Q: The target is a NUDIX domain-containing protein from Bacillales.

Target sequence: MFIVNTEAAIFRDGKYLIIKRGEKEAHAGGELSLVGGKVEIEGDSTDVLENTIIREVKEEVGLSIIGKPRYIQSTNFVTDNGFHVVNVIFLCEEVEGDAYAASADEVNGVYWLTPEEVYMHAKAPDYLKDSVERAEALRTER

Starting antibody Fv: VH: QITLKESGPTLVKPTQTLTLTCTFSGFSLTTSGLYVSWIRQPPGKALEWLALIWYNDSKANNPSLKSRLTVTKDTSKNQVVLTMTNMDPVDTATYYCARGSYEIPFDYWGQGTLVTVSS VL: DIQMTQSPSSLSTSVGDRVTITCRASQGIEDDLAWYQQKPGKAPKLLIYEASTLQSGVASRFSGSGSGTDFTFTISSLQPEDVATYFCQQDFYYPLTFGQGTKLEIK

Co-folded model of the target and the binder:
């Protein structure tokens, strides 16, 4: 059984929204990441990943996604306690509101960073840098 | 109980390659979010960050030292190795290894080893 | 590269006095600033991380504040064992950089 997680690379005014993860059991605390969360069991539905992103972005950082998210990539990893995760990442270019740490348990900081600031960031893991690089490639297509 | 210790030569000649080993205990460099870093301090001067290697083998180095630095790890031996080429007398310093994480930088340090570069 | 500038470069004061050391970053680093104490012949010891969070086992007379570019380190009541050099360090962007240090002495 796989856990399905989804993340939003939110782009506005030349910058991506990046969060600092809250301390949860000392695992990956202080790490920079994209906003996101796992898909919940909610019965039969459509656009499950997109709806999950819309919900999680609002809950975690208070932004409303108003445009259609565009698929960037999916990745697979195994957690320290053995759960298999599929992570699906979307580009979100049309958002409303001001971002803030709306979920204090999960978000310790909210930052708007240029792609270059992400690439150079000491707390950005390689997979975050890869996600932003791919988001930039998709965004600047054509 | 977390400890780190630097080992290697204390005297090298100009142009030689320095190899230092950091041996640590009380933690594993397979634990998510951890890194081991090398920092040096010339006598009476400020600390200078050299390089680091993360649990997932991601690396960063100080660009002011260009390609002189290589950092590697052997997680089965709890070791991180720094190689620094083309040593010069200005590289004379105490060399430290230190542990850090995404949240807490350099929370445990080795005792340091003085490396003197002279003819 | 982010330059870290400490002030003062040295300080001589009396036991029981309040000590203040400042650190300025050449560009914004949010709260990714740490303070270290280093005694002669010893490795640095982490006192404060994330600008204001006291490291475990560190005396409560030490504190830090600030964000962005301007940071302050305070010893509320100087003790004889606090004679050392103090450094700030940012871990926001590579390369990681340290302040030049502040030597603290007792009169």
């Amino acid at each position: 059984m796989f856990i399905v997680n989804t993340e939003a690379a939110i782009f506005r005014d030349g910058k991506y929204l990046i969060i600092k993860r809250g301390e949860k059991e000392a695992h990956a605390g202080g790490e920079l990441s994209l906003v996101g969360g796992k898909v919940e069991i909610e019965g039969d539905s459509t656009d499950v990943l997109e709806n999950t992103i819309i919900r999680e972005v609002k809950e975690e950082v208070g932004l409303s996604i108003i445009g259609k998210p565009r698929y960037i990539q999916s990745t697979n990893f195994v957690t320290d306690n053995g759960f298999h995760v599929v992570n699906v990442i979307f580009l979100c270019e049309e958002v409303e509101g001001d971002a803030y740490a709306a979920s204090a348990d999960e978000v310790n900081g909210v930052y708007w960073l240029t792609p270059e600031e992400v690439y150079m960031h000491a707390k950005a893991p390689d997979y975050l840098k890869d996600s932003v690089e791919r988001a930039e490639a998709l965004r600047t297509e054509r | 109980q977390i400890t780190l210790k630097e080992s290697g030569p204390t005297l090298v000649k100009p142009t030689q390659t320095l190899t230092l080993t950091c041996t640590f205990s009380g933690f594993s460099l397979t634990t998510s979010g951890l890194y081991v870093s090398w920092i040096r301090q010339p006598p009476g001067k400020a600390l200078e960050w050299l390089a680091l290697i993360w649990y997932n083998d991601s690396k960063a180095n100080n660009p002011s030292l260009k390609s002189r630095l290589t950092v590697t790890k052997d997680t089965s031996k709890n070791q991180v190795v720094l190689t620094m080429t083309n040593m010069d007398p200005v590289d004379t310093a105490t060399y430290y290894c230190a542990r850090g994480s995404y949240e807490i930088p350099f929370d445990y340090w080795g005792q340091g080893t003085l490396v003197t570069v002279s003819s | 590269d982010i330059q870290m500038t400490q002030s003062p470069s040295s300080l001589s004061t009396s036991v029981g006095d309040r000590v203040t050391i400042t650190c300025r970053a050449s560009q914004g680093i949010e709260d990714d600033l740490a303070w270290y104490q280093q005694k002669p012949g010893k490795a640095p010891k982490l006192l404060i991380y994330e600008a204001s969070t006291l490291q475990s086992g560190v005396a409560s007379r030490f504190s830090g504040s600030g964000s962005g570019t301007d940071f302050t380190f305070t010893i509320s009541s100087l003790q004889p064992e606090d004679v050392a050099t103090y450094f700030c360090q940012q871990d926001f962007y590579y390369p990681l950089t340290f302040g030049q240090g502040t030597k603290l002495e007792i009169k």

A: Every structure and change in binding described here is a prediction, not a measurement.

Q: Numbering sequentially along each chain, with HC and LC marking the antibody's heavy and light chains, what does LC D32W do?

A: It is predicted to be harmless, with no gain, so the starting design remains the incumbent. This CDR-L1 aspartate forms a salt bridge with target K123. Tryptophan instead lies against target K20, L32, Y111, H121 and K123, and that wider contact may offset the lost charge pair.

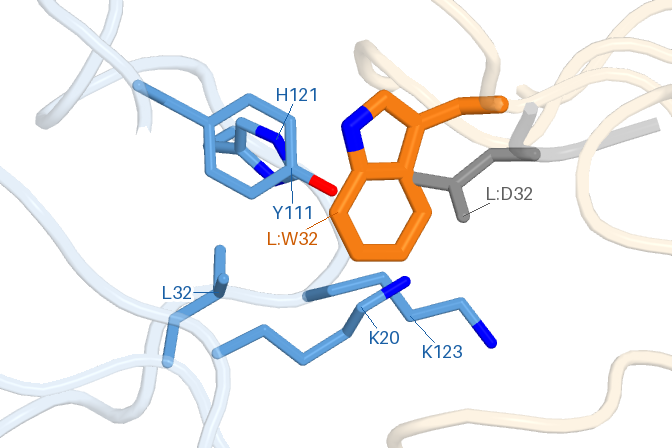
LC D32W is shown with target K20, Y111, H121 and K123, with the old side chain gray, the new one orange and the target's residues blue. Only one of the repeated predictions is pictured each time, with dashes for its possible hydrogen bonds; the text goes by what most predictions agree on, which may be fewer bonds.

Q: What about HC Y102N, in CDR-H3?

A: This mutant underperforms the incumbent in silico. Tyrosine rests against target G30, E31 and K123, with a backbone hydrogen bond to K123. Asparagine keeps all of this except the packing against K123, perhaps because it is too short.

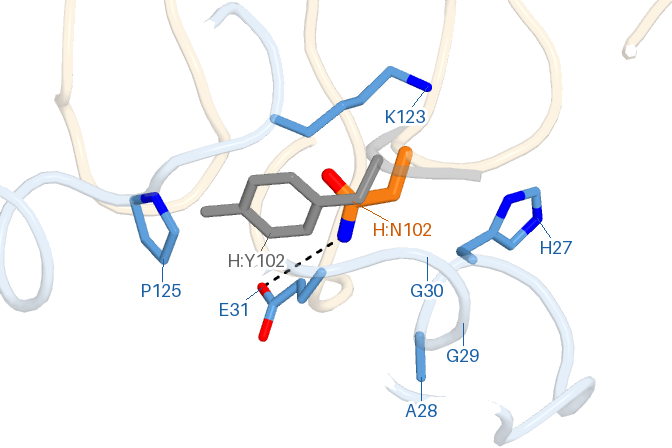
HC Y102N appears beside target G30, E31, K123 and P125.

Q: And HC Y102H?

A: It is predicted to bind more weakly. Histidine keeps the backbone bond and adds a hydrogen bond to target E31, but it too stops packing against target K123. The new bond apparently cannot make up the difference.

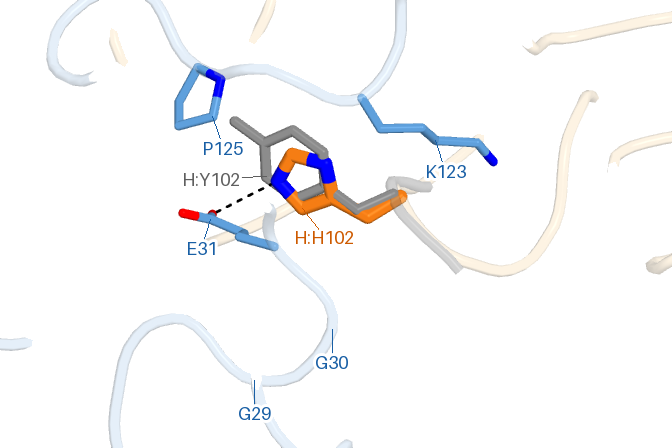
Target G30, E31 and K123 surround HC Y102H.

Q: How does LC D31V fare?

A: It is expected neither to help nor to hurt, and is not kept. Neither residue at this CDR-L1 position makes a lasting contact with the target in this background.

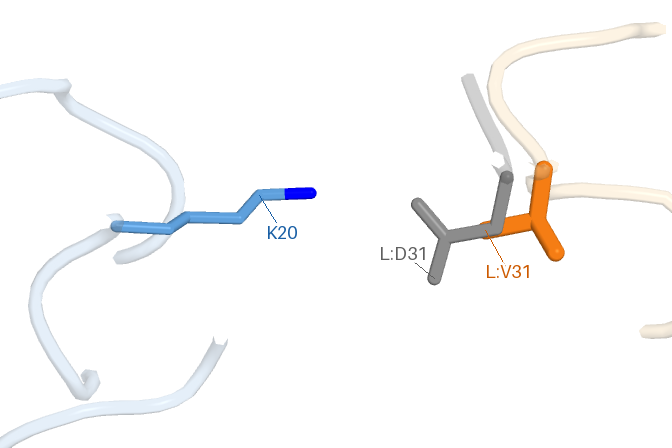
LC D31V is drawn with target K20.

Q: What happens with HC Y102G?

A: The mutant is expected to be a weaker binder. Glycine removes the ring that lies against target G30, E31 and K123, and may loosen the loop. The modelled complex is too uncertain to show what contacts remain.

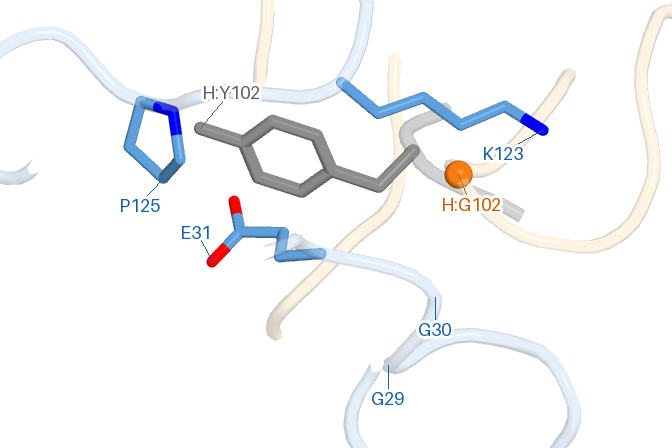
HC Y102G is shown near target G30, E31 and K123.

Q: And HC Y102Q?

A: It underperforms in silico. Glutamine puts a flexible polar side chain where the flat ring was, but no reliable binding arrangement emerges, so contacts cannot settle the cause.

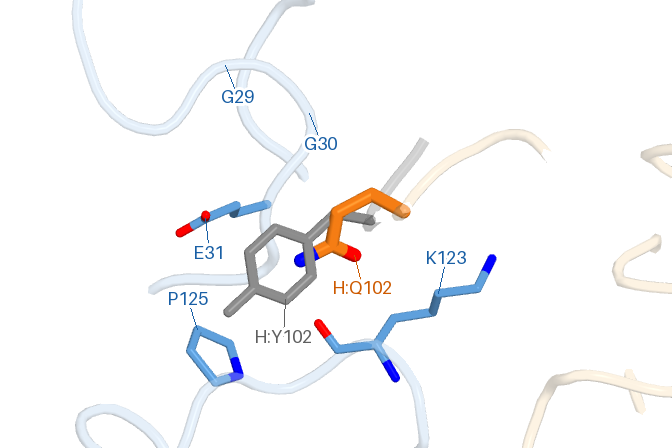
This view shows HC Y102Q with target G30, E31 and K123.

Q: What does HC Y102K do?

A: It is predicted to bind about as tightly as the incumbent, which keeps its tyrosine. Lysine gives up the ring's packing, retains the backbone bond to target K123 and forms a salt bridge with target E31. A full charge pair seems to compensate where histidine's hydrogen bond does not.

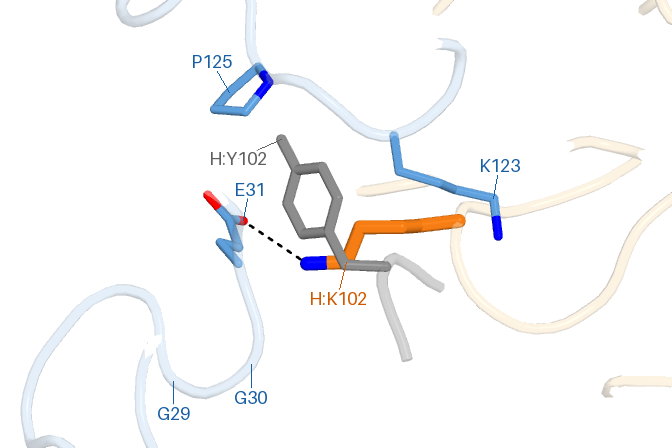
HC Y102K appears with target G30, E31 and K123.

Q: What about the neighbouring position, with HC E103Y?

A: That substitution is expected to hurt. Glutamate sits near target E23, negative against negative. Tyrosine removes that pairing, touches target K20, E23, G29 and G30, and hydrogen-bonds to the target backbone at R21, E23 and G30. These contacts look favorable and do not explain the result.

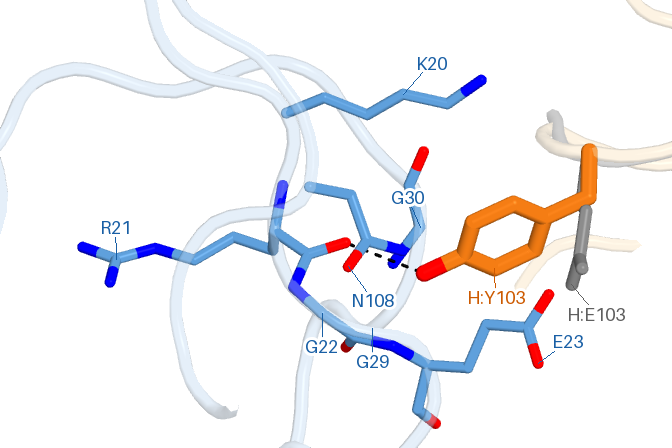
HC E103Y is drawn among target K20, R21, E23, G29 and G30.

Q: How does HC W54Q, in CDR-H2, compare?

A: It performs on a par with the incumbent in silico and is not carried forward. Tryptophan only grazes target A122, and glutamine makes no consistent contact, so there is probably little to lose.

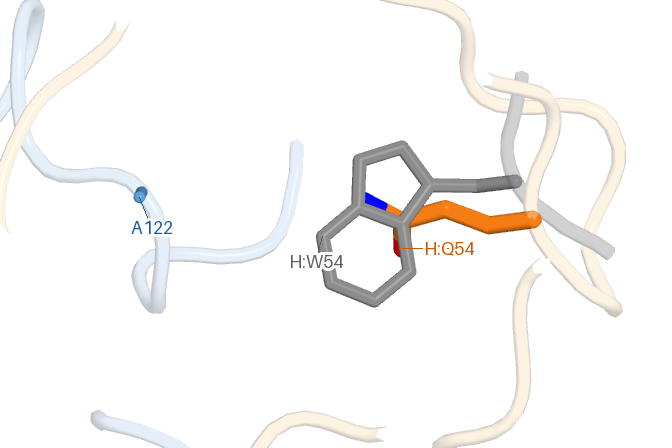
HC W54Q is shown with target A122.

Q: And HC E103R?

A: This mutant is predicted to bind more tightly and becomes the incumbent. Where glutamate faced a like charge, arginine lies against target E23 and forms a salt bridge with it. HC Y102 also gains contact with target P125. Turning repulsion into attraction is the likely reason for the gain.

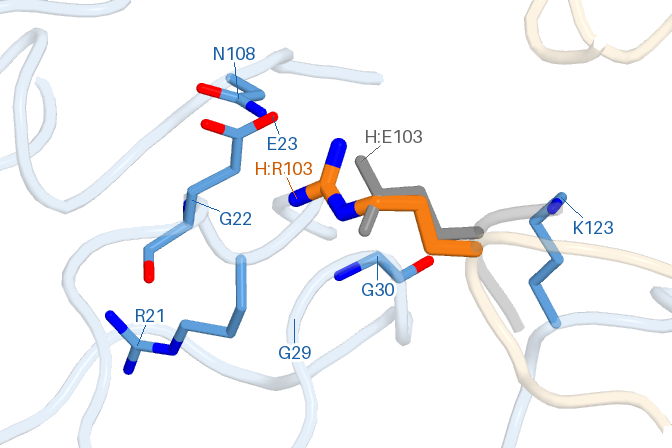
HC E103R appears beside target E23, G29 and G30.

Q: With that arginine in place, what does HC T31P do?

A: It is predicted to be harmless but no help, so the incumbent stands. The CDR-H1 threonine has no persistent target contact. Proline reaches target D80, apparently to little effect.

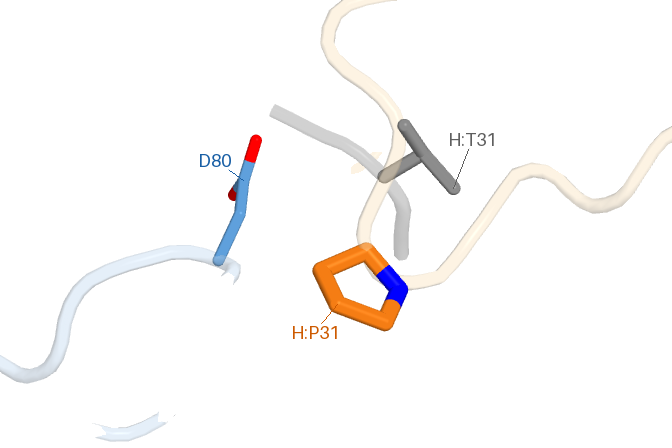
HC T31P is drawn with target D80.

Q: What about LC Y93F, in CDR-L3?

A: It outperforms the incumbent in silico and is carried forward alongside HC E103R. Tyrosine lies against target M120 and H121, while phenylalanine touches these and E117 too. Dropping the hydroxyl may let the ring settle better against the nonpolar parts of those side chains. That is tentative, since tyrosine also reaches target E117 in the starting design.

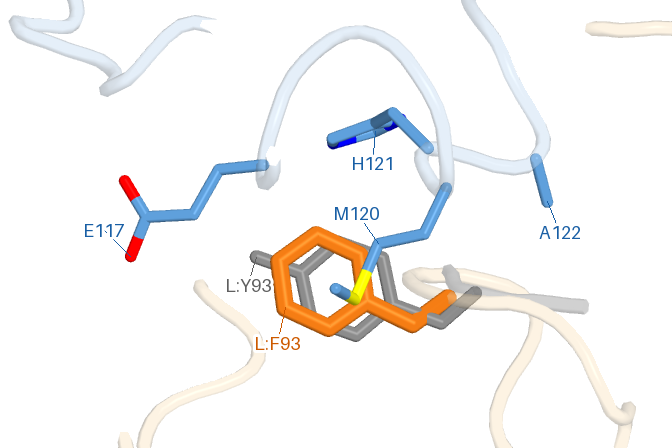
LC Y93F is shown with target E117, M120 and H121.

Q: How does HC R103W do against this incumbent?

A: It is expected to be a far weaker binder. The salt bridge to target E23 disappears, and tryptophan instead rests on target G29 and G30, hydrogen-bonding to the G29 backbone. HC Y102 loses its own contact with target G30, which suggests that the bulky ring also crowds its neighbour.

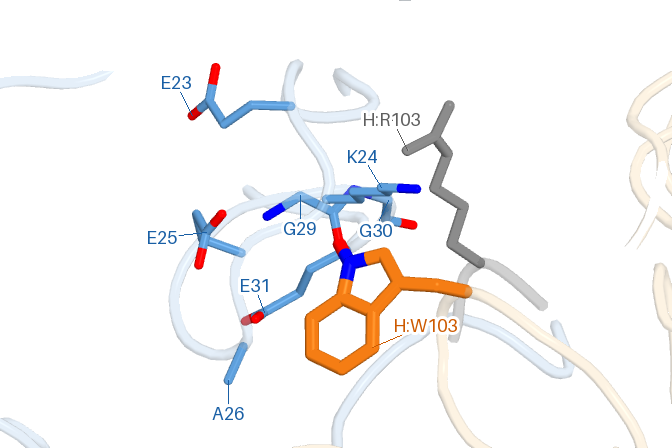
Target E23, G29 and G30 are drawn around HC R103W.

Q: And LC Y94V?

A: This CDR-L3 substitution is predicted to be very harmful. Like tyrosine, valine makes a main-chain hydrogen bond with target M120 and touches target A122, so local contacts do not explain it. Elsewhere, HC Y102 loses target P125, and LC D31 loses a salt bridge that it makes with target K20 in the incumbent. HC S58 shifts its hydrogen bond with target D126 to that residue's backbone, and HC Y55 gains one to target E31. The large ring may help set how the whole antibody sits.

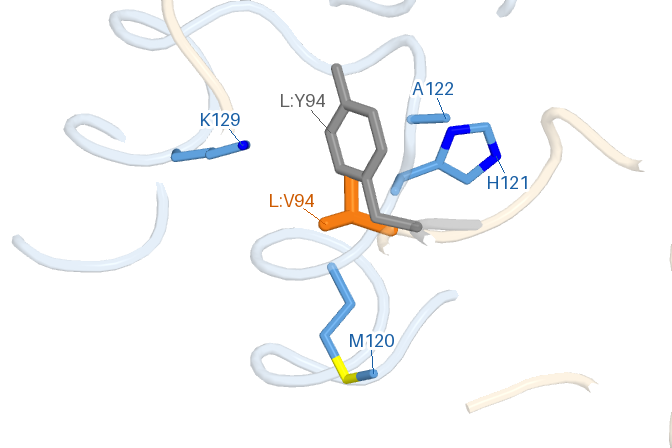
LC Y94V appears with target M120, H121, A122 and K129.

Q: What does LC D32N do?

A: The mutant is predicted to bind much more weakly. In the incumbent, aspartate forms salt bridges with target K20 and K123. Asparagine is similar in shape but neutral, and only touches and hydrogen-bonds to K123. Lost charge is the likely cause. Tryptophan, tolerated here in the starting design, is neutral too, but offers broad packing that asparagine lacks.

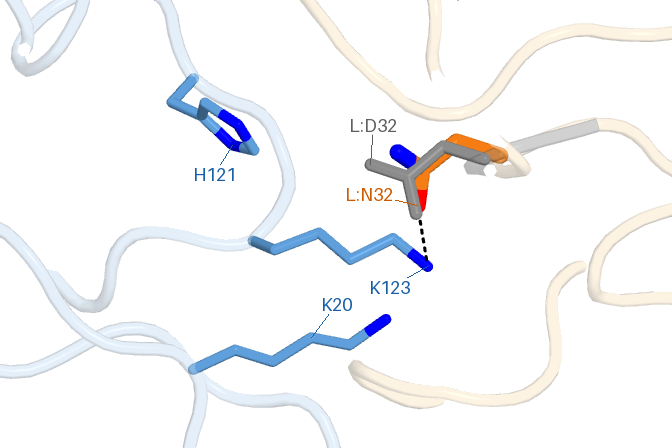
LC D32N is shown beside target K20, H121 and K123.

Q: What about LC Y94N?

A: It underperforms by a wide margin in silico. The main-chain bond to target M120 and the contact with A122 survive. However, HC S58, HC Y102 and LC D31 lose their respective links to target D126, P125 and K20, while HC Y55 and HC Y102 gain hydrogen bonds to target E31. As with valine, a smaller side chain seems to unsettle the wider interface.

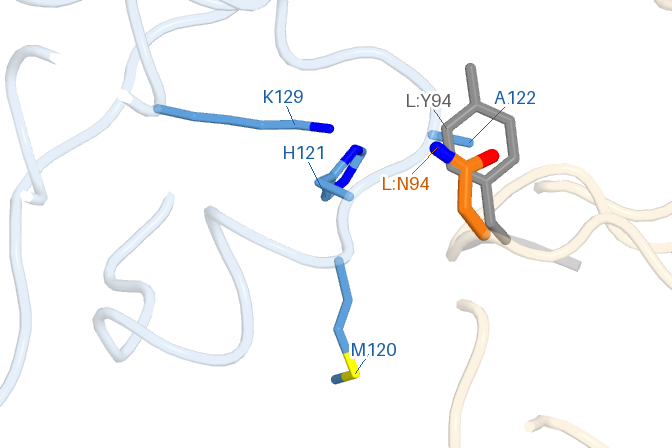
LC Y94N is drawn with target M120, H121, A122 and K129.

Q: And HC R103H?

A: It is expected to hurt. Histidine touches target E23 and makes a main-chain hydrogen bond with target G29, but the salt bridge is gone. HC L34 and HC S101 now meet target H27, while HC Y102 loses target G30. Being mostly uncharged, histidine probably cannot replace arginine's attraction to E23.

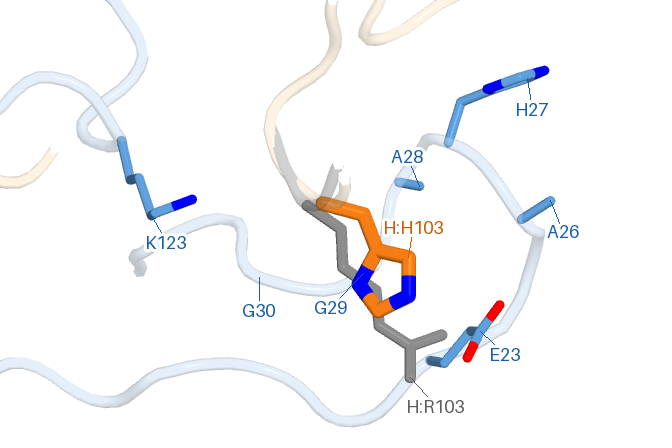
HC R103H appears near target E23, H27, G29 and G30.

Q: Which design comes out best overall?

A: The one carrying HC E103R/LC Y93F. It is expected to be a far stronger binder than the start, and its interface is modelled with confidence.

Its sequence: VH: QITLKESGPTLVKPTQTLTLTCTFSGFSLTTSGLYVSWIRQPPGKALEWLALIWYNDSKANNPSLKSRLTVTKDTSKNQVVLTMTNMDPVDTATYYCARGSYRIPFDYWGQGTLVTVSS VL: DIQMTQSPSSLSTSVGDRVTITCRASQGIEDDLAWYQQKPGKAPKLLIYEASTLQSGVASRFSGSGSGTDFTFTISSLQPEDVATYFCQQDFFYPLTFGQGTKLEIK

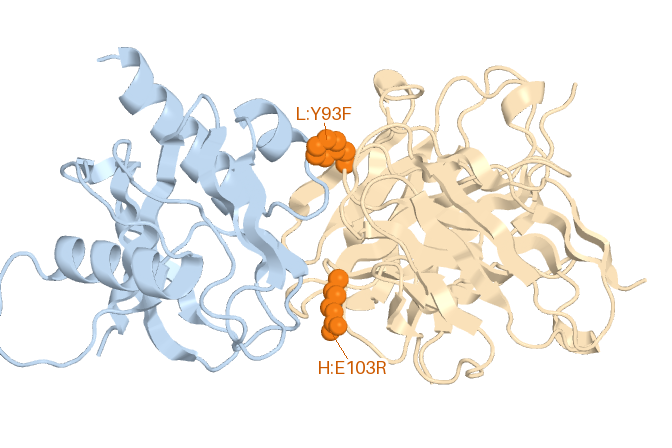
The whole final complex is shown with the target pale blue, the antibody pale orange and the side chains of HC E103R/LC Y93F as orange spheres.

Q: So what does this target want from a binder?

A: The predictions favor matched charges: arginine at HC 103 opposite target E23, and aspartates at LC 31, 32 and 91 around target K20 and K123. They also favor aromatic side chains along the target stretch from E117 to P125. LC F93 supplies a nonpolar ring, LC F92 and LC Y94 combine packing with backbone hydrogen bonds, and HC Y102 spans target G30, E31, K123 and P125. Lysine is a comparable option at HC 102, at least in the starting design. HC S58 bonding to target D126 and LC E30 touching target Y111 complete the interface, though neither is varied here.

The predictions disfavor an acidic or aromatic residue at HC 103, glycine or smaller neutral polar residues at HC 102, small replacements for LC Y94, and removing the charge at LC 32 without adding packing. Extra contacts alone are no assurance of tighter predicted binding.